# Pairing a strand and packing a helix against an Actinomadura protein

The starting design is a 66-residue minibinder that lays its first strand alongside a target strand and rests its helix against a target helix. The target is an RNA polymerase alpha subunit C-terminal domain-containing protein from Actinomadura macrotermitis.

Target sequence: MNAGDEVAHALPLITLAQALQNIPGVEAWLVSPAQSAPHLIVRNTAPRAFNRLHVSVFELLFVWPDGCAPCASAELAARAIFIALNAPHEPGHRDVRAGCAIRCLGLDENTDRPLHQAGLRTIDDLLKVARKGGLRDIRKIGVIRAVHIHGALLRAGFTIPPP

Starting design: QKKKTIIRLYGEDPDDEDDLEATLTITRENGKIKADVEIKTKDEETVKRIIKFVKEILEKLAEQLQ

Co-folded model of the target and the binder:
């Protein structure tokens, strides 16, 4: 990604972060990888909250799972994102997000239970381990179960490095 | 009427404090805008990228104020 594209994507996201800052209980962080477009991570800061959304920019739109809003309307986008962040959630649904419980990945019990026993509760908890290559360090998670977890995360739309 | 916005810039993982590359503070006061950058990474190429990025961001934000 060249520098001009990085700034063009980042400016709307910074404006959105400023709008989100006016909403109590919401935090937003800019992620700007060297080799890809920047995106905003938006999360609920309330105790025991685990909901978060990734927001990117595409063709003058803020885009997040199941929604979009014009970049020209950062306040509208912030409200829509806040609503999406706090939307009711059901296990096993197709629109799995990082804040969902791990069981929403649809893993079999023999794979899901060791994750729970290791203290992992949300997909975000699992992503942190997976992105650092630590799945196989989890008790009872060997090569096969690690591959199944990796595949479930990829099918749910998350970006993780190869096992 | 002073408004401060703090932006935490991460390389890839916002839950890993070792991946925090910079903190950008944007201050708006009486129609003026200022950006302060605190660099958190020691990687020289990343520092150069961040400095250039912040300069361009500030330039564009200043254009929006006239």

Binder R8 and Y10 form backbone hydrogen bonds with the target strand around L30 and S32. Binder F53, E56, I57, K60 and L61 cover a largely nonpolar stripe of the target helix, including V7, A10, L11 and I14.

All structures and binding outcomes here are computed, and none is measured in the laboratory. Each step mutates the working design, the best so far, and is compared with it. Mutations carry forward only where stated.

## The helix face

L61->K, in the binder helix, is predicted to be harmful. The leucine packs against target L11, whereas the lysine variant has no reliable placement. A charged tip probably suits this nonpolar patch poorly.

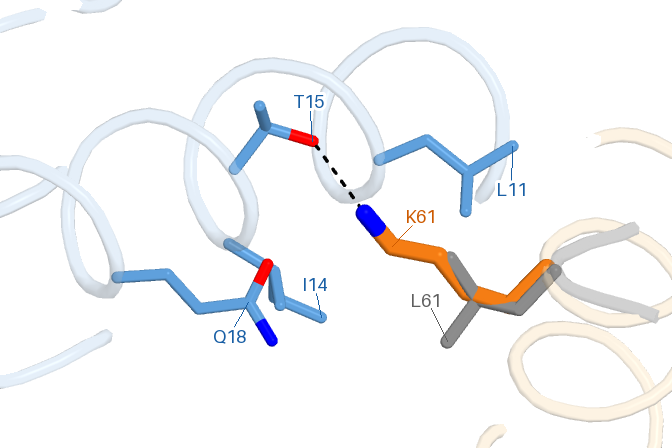
L61->K near target L11, I14, T15 and Q18, with the old side chain gray, the new one orange and target residues blue. In every panel, a dashed line is a polar contact in that particular model; only those that persist from model to model count as bonds in the text.

K4->R in the first strand, together with F53->W in the helix, is predicted to be harmful. Binder K4 only grazes target Q21, but F53 lies against target E6, V7, A10 and L30. The variant docks uncertainly; the larger ring may not fit, though the arginine could also contribute.

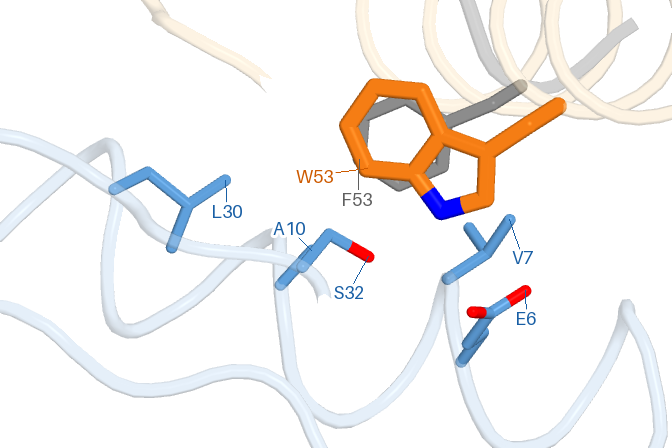
F53->W beside target E6, V7, A10, L30 and S32.

## The paired strands and their loops

Three first-strand mutations, K4->I, I6->R and R8->E, are together predicted to be helpful, and form the new working design. The binder shifts: I4 gains a backbone hydrogen bond to target Q21, R6 packs on target W29 and pairs with L30, and E8 pairs with both target L30 and S32. Binder Y10 and G11 extend the pairing to target A34. This longer run of backbone bonds plausibly explains the gain, which cannot be assigned to one mutation.

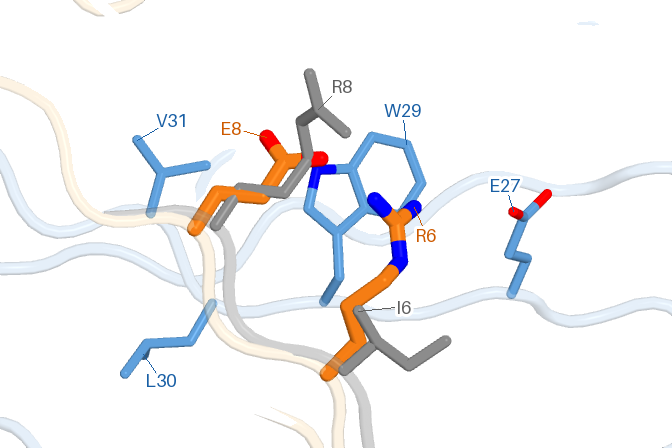
R8->E and I6->R near target E27, W29, L30 and V31, with the old binder laid onto the new pose.

The loop mutations K2->L and P14->M, with E56->W in the helix, are predicted to be very harmful. Beforehand, these binder positions meet target Q21, V31 and P33, and V7, respectively; afterward no convincing pose emerges. A loosened loop or a crowded helix face could be responsible.

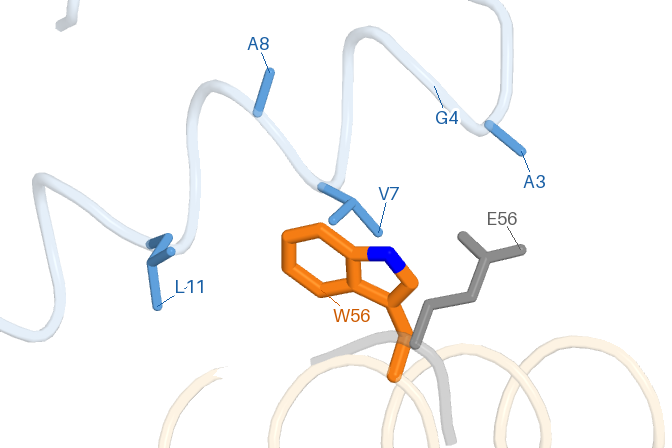
E56->W near target A3, G4, V7, A8 and L11.

Combining T5->V, P14->Y and F53->I is predicted to be harmful. Binder Y14 reaches additionally to target P162, but V5 lacks the hydroxyl to hydrogen-bond with target Q18. In the shifted pose, binder I53 keeps only target E6, and binder I57 loses target L11 and I14. Weaker helix packing seems to outweigh the added loop contact.

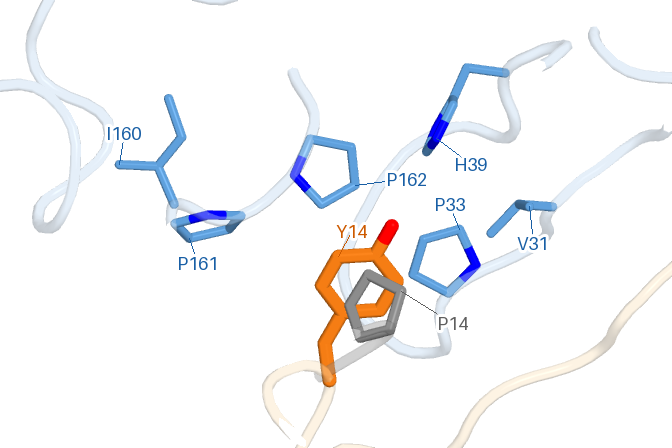
P14->Y near target V31, P33, H39 and P162, with the old binder laid onto the new pose.

The step with E8->Q, R28->Q and F53->L is predicted to be harmful. The pose moves, and binder Q8 gains a hydrogen bond to target W29 but stops pairing with S32. In the binder's second strand, position 28 loses its hydrogen bond to target Q18, while L53 in the helix loses target A10. The cost may be spread across these sites.

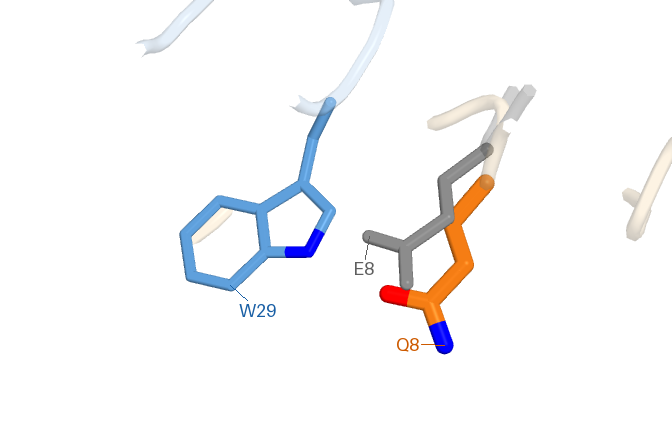
E8->Q beside target W29, with the old binder laid onto the new pose.

On its own, Y10->A is predicted to be harmful. The tyrosine packs on target V31 while its backbone pairs with S32 and A34. Alanine could make the same backbone bonds, yet the variant cannot be placed with confidence, suggesting that the ring helps hold the strand in position.

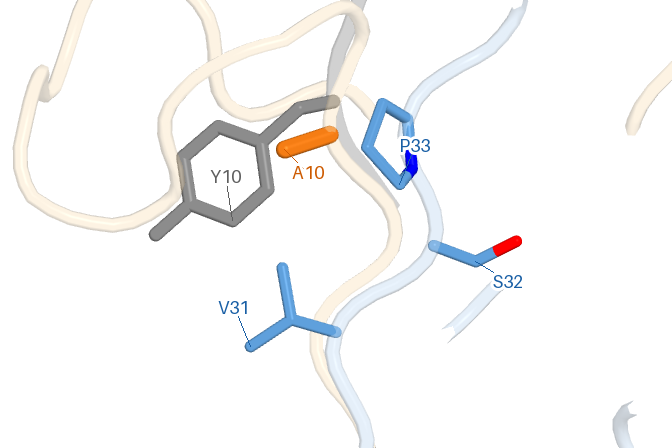
Y10->A near target V31, S32 and P33, with the variant laid onto the earlier pose.

I4->V is predicted to be helpful and joins the working design. Both residues are beta-branched, which suits a strand, and both make the backbone hydrogen bond to target Q21. The contacts do not explain the gain.

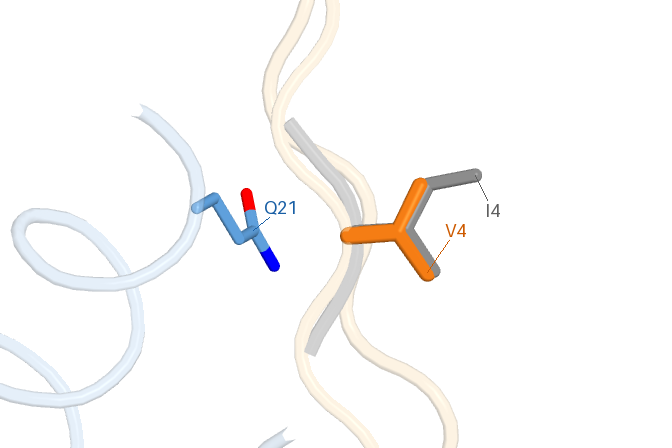
I4->V beside target Q21, with the old binder laid onto the new pose.

Together, R6->E, E8->R and D13->E are predicted to be harmful. Binder position 6 now only brushes target W29 and L30, position 8 stops pairing with target S32, and loop position 13 makes no lasting contact in either form. A salt bridge from binder D15 to target R52 appears, but apparently does not offset the frayed pairing.

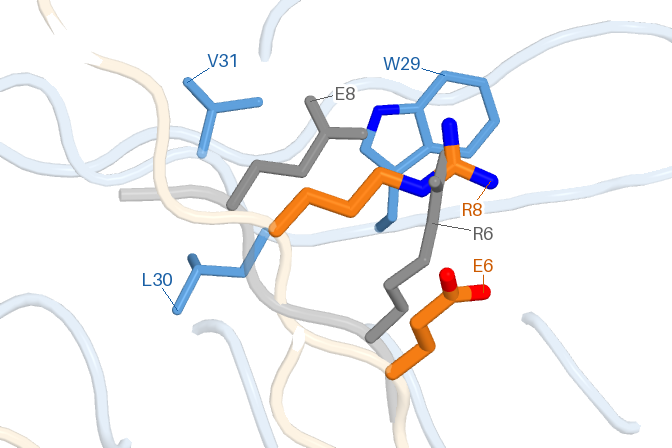
E8->R and R6->E near target W29, L30 and V31.

## Side chains along the strand and helix

R6->P, E12->P and I57->L are jointly predicted to be helpful, and all carry forward. Binder P6 keeps the packing on target W29 and the backbone bond with L30, since proline can still accept a hydrogen bond through its carbonyl. Loop residue P12 packs on target A34, and binder L57 holds target L11 and I14 while giving up V7. The prolines may stiffen the backbone, and leucine favors helices more than isoleucine does, but their shares are unknown.

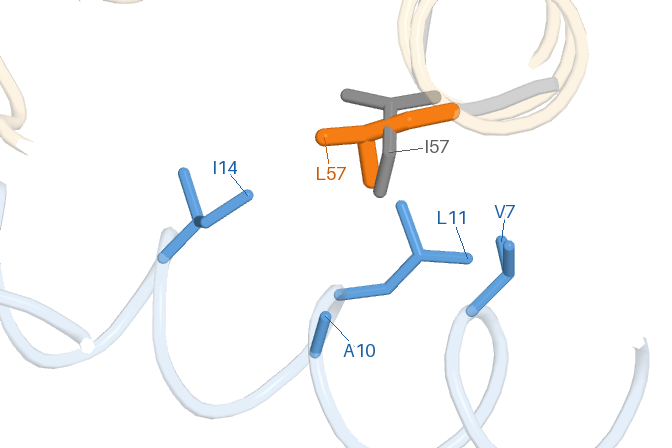
I57->L near target V7, A10, L11 and I14.

The first-strand set I7->M, E8->V and Y10->R is predicted to be strongly harmful. As the pose shifts, binder M7 keeps target L30 but loses I14, while V8 preserves its predecessor's contacts. Binder R10 loses the packing on target V31 and the pairing with S32 and A34, consistent with a need for the ring there.

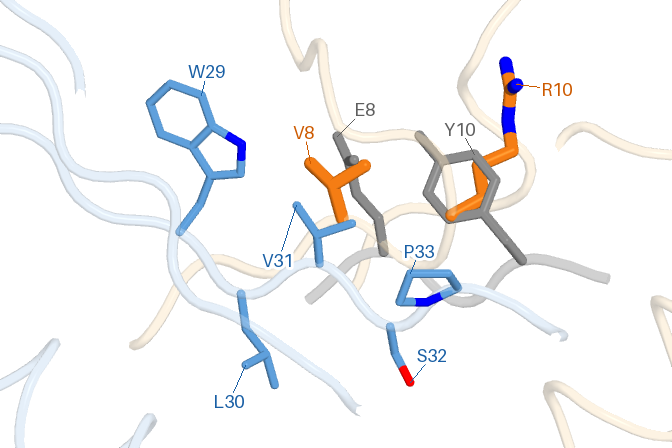
Y10->R and E8->V near target W29, L30, V31, S32 and P33.

E8->T, R49->K and L57->A make a combination predicted to be very harmful, with no dependable pose. In the working design, E8 pairs with the target strand, helix residue R49 merely skims target A34, and L57 packs on target L11 and I14. Alanine would leave that nonpolar patch poorly covered, a plausible but unisolated cause.

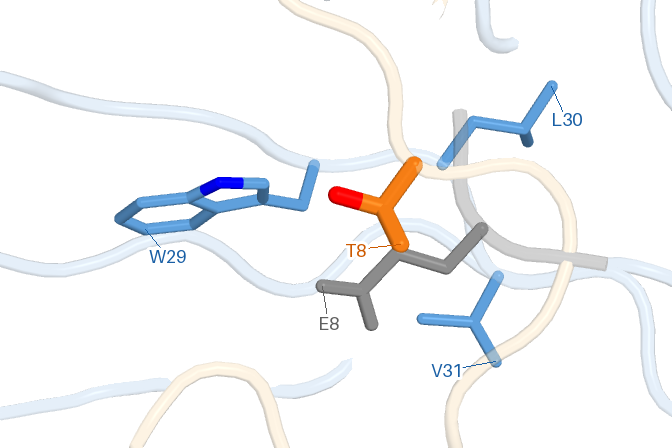
E8->T near target W29, L30 and V31.

I33->V, in the binder's third strand, is predicted to be harmless, changing essentially nothing. Neither residue keeps steady contact with the target, and the working design retains isoleucine.

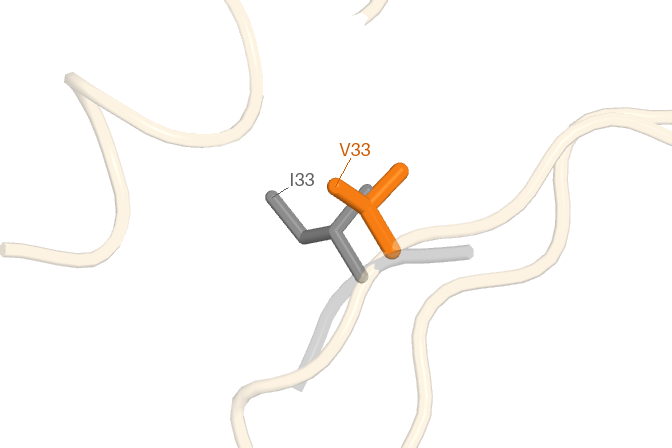
I33->V, with no target residue close enough to be drawn.

Pairing V4->A with F53->L is predicted to be severely harmful. Binder A4 keeps the backbone bond to target Q21, but L53 loses target V7 and retains only E6. Reduced helix coverage and alanine's weaker strand preference may both matter.

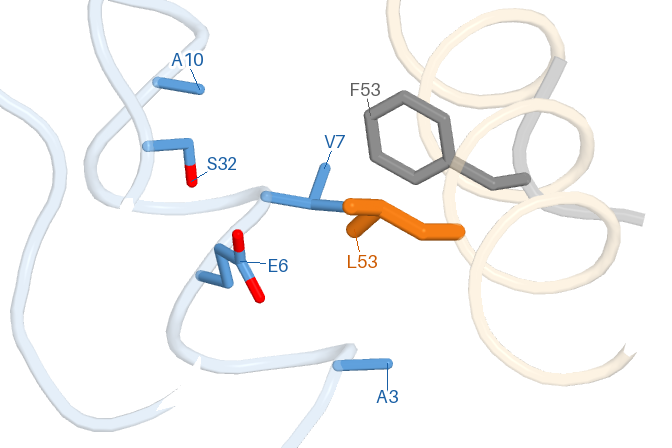
F53->L near target A3, E6, V7, A10 and S32.

## The helix rim and the strand's flanks

In the binder helix, R49->V, E56->T and K60->E are predicted to be very harmful. Binder V49 has no steady target contact, T56 packs on target V7, and E60 covers target V7 and L11 as lysine does. These contacts do not account for the loss, though lost positive charge or helix-disfavoring beta-branched residues might.

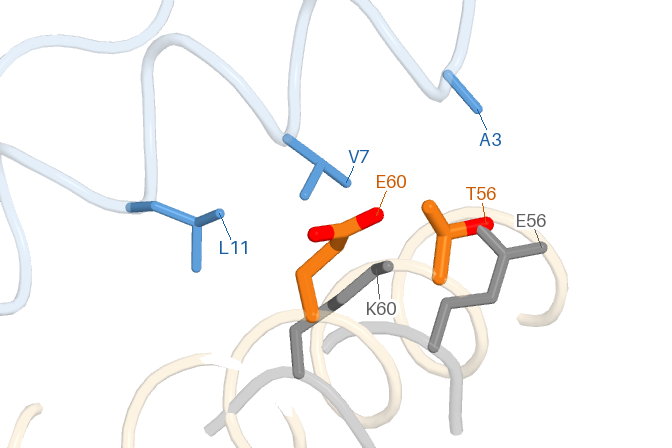
K60->E and E56->T near target A3, V7 and L11.

P6->A with K60->F is predicted to be highly harmful. The proline lies against target W29 and the lysine against target V7 and L11, whereas the variant finds no trustworthy pose. Alanine offers less packing surface and phenylalanine may crowd the helix, but the effects cannot be separated.

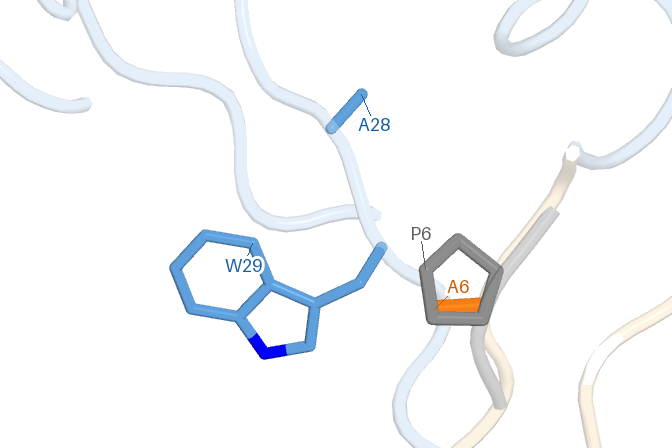
P6->A beside target A28 and W29.

R28->I and E56->L are together predicted to be helpful, and enter the working design. Binder position 28 hardly reaches target Q18 in either form. Binder L56 packs on target V7, which the glutamate only grazes, and binder L57 regains V7 too. A nonpolar, helix-favoring side chain of moderate size may suit this spot better than tryptophan or threonine.

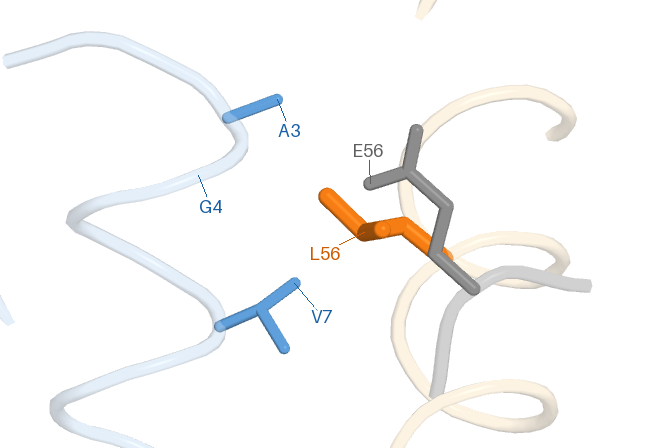
E56->L near target A3, G4 and V7.

The conservative pair I7->V and L57->I is predicted to be harmful. Binder position 7 still packs on target L30, but binder I57 loses target L11 while keeping V7 and I14. Leucine's shape may fit better here, although the shorter valine could share the blame.

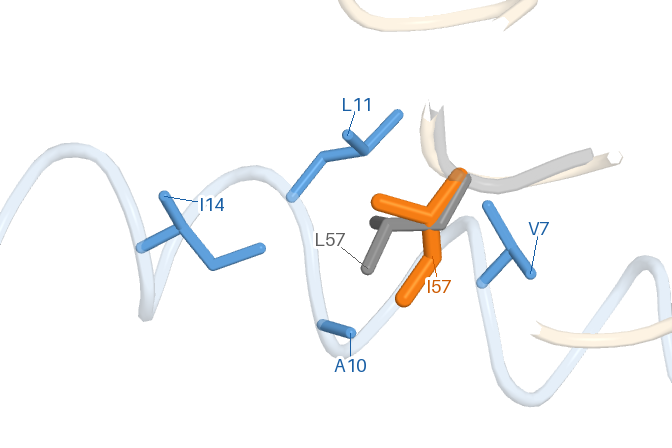
L57->I near target V7, A10, L11 and I14.

T5->S with G11->P is predicted to be very harmful, leaving the binder's placement uncertain. Binder T5 packs on target I14, and G11, in the loop after the strand, pairs with target A34. Serine lacks threonine's methyl group, and proline cannot adopt many of glycine's backbone angles, so either could disturb the strand.

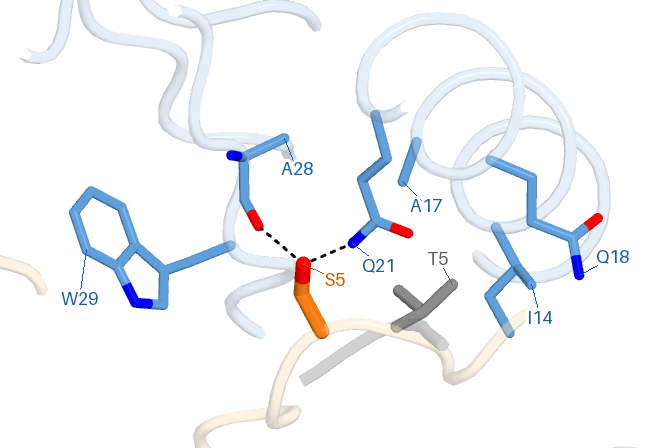
T5->S near target I14, A17, Q18, Q21, A28 and W29.

## The interface as a whole

The best design differs from the start by K4->V, I6->P, R8->E, E12->P, R28->I, E56->L and I57->L. It is predicted to bind far better, with a confidently modelled interface.

Final design: QKKVTPIELYGPDPDDEDDLEATLTITIENGKIKADVEIKTKDEETVKRIIKFVKLLLEKLAEQLQ

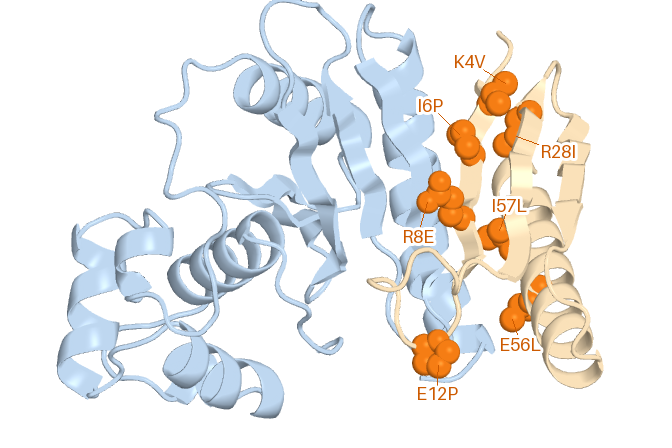
The final complex, with the target pale blue, the binder pale orange and side chains that differ from the start as orange spheres.

The predictions favor a binder strand that pairs with target L30, S32 and A34, here through P6, E8, Y10 and G11. They favor valine at binder position 4, threonine at 5 against target I14, isoleucine at 7 against target L30, and tyrosine at 10 over target V31. Against target V7, L11 and I14, they favor a nonpolar helix face of F53, L56, L57 and L61, bordered by K60.

Single mutations argue against lysine at binder position 61 and alanine at 10. Combined mutations suggest, less directly, avoiding replacements for F53, large rings at 56 or 60, a small residue at 57, and proline at 11.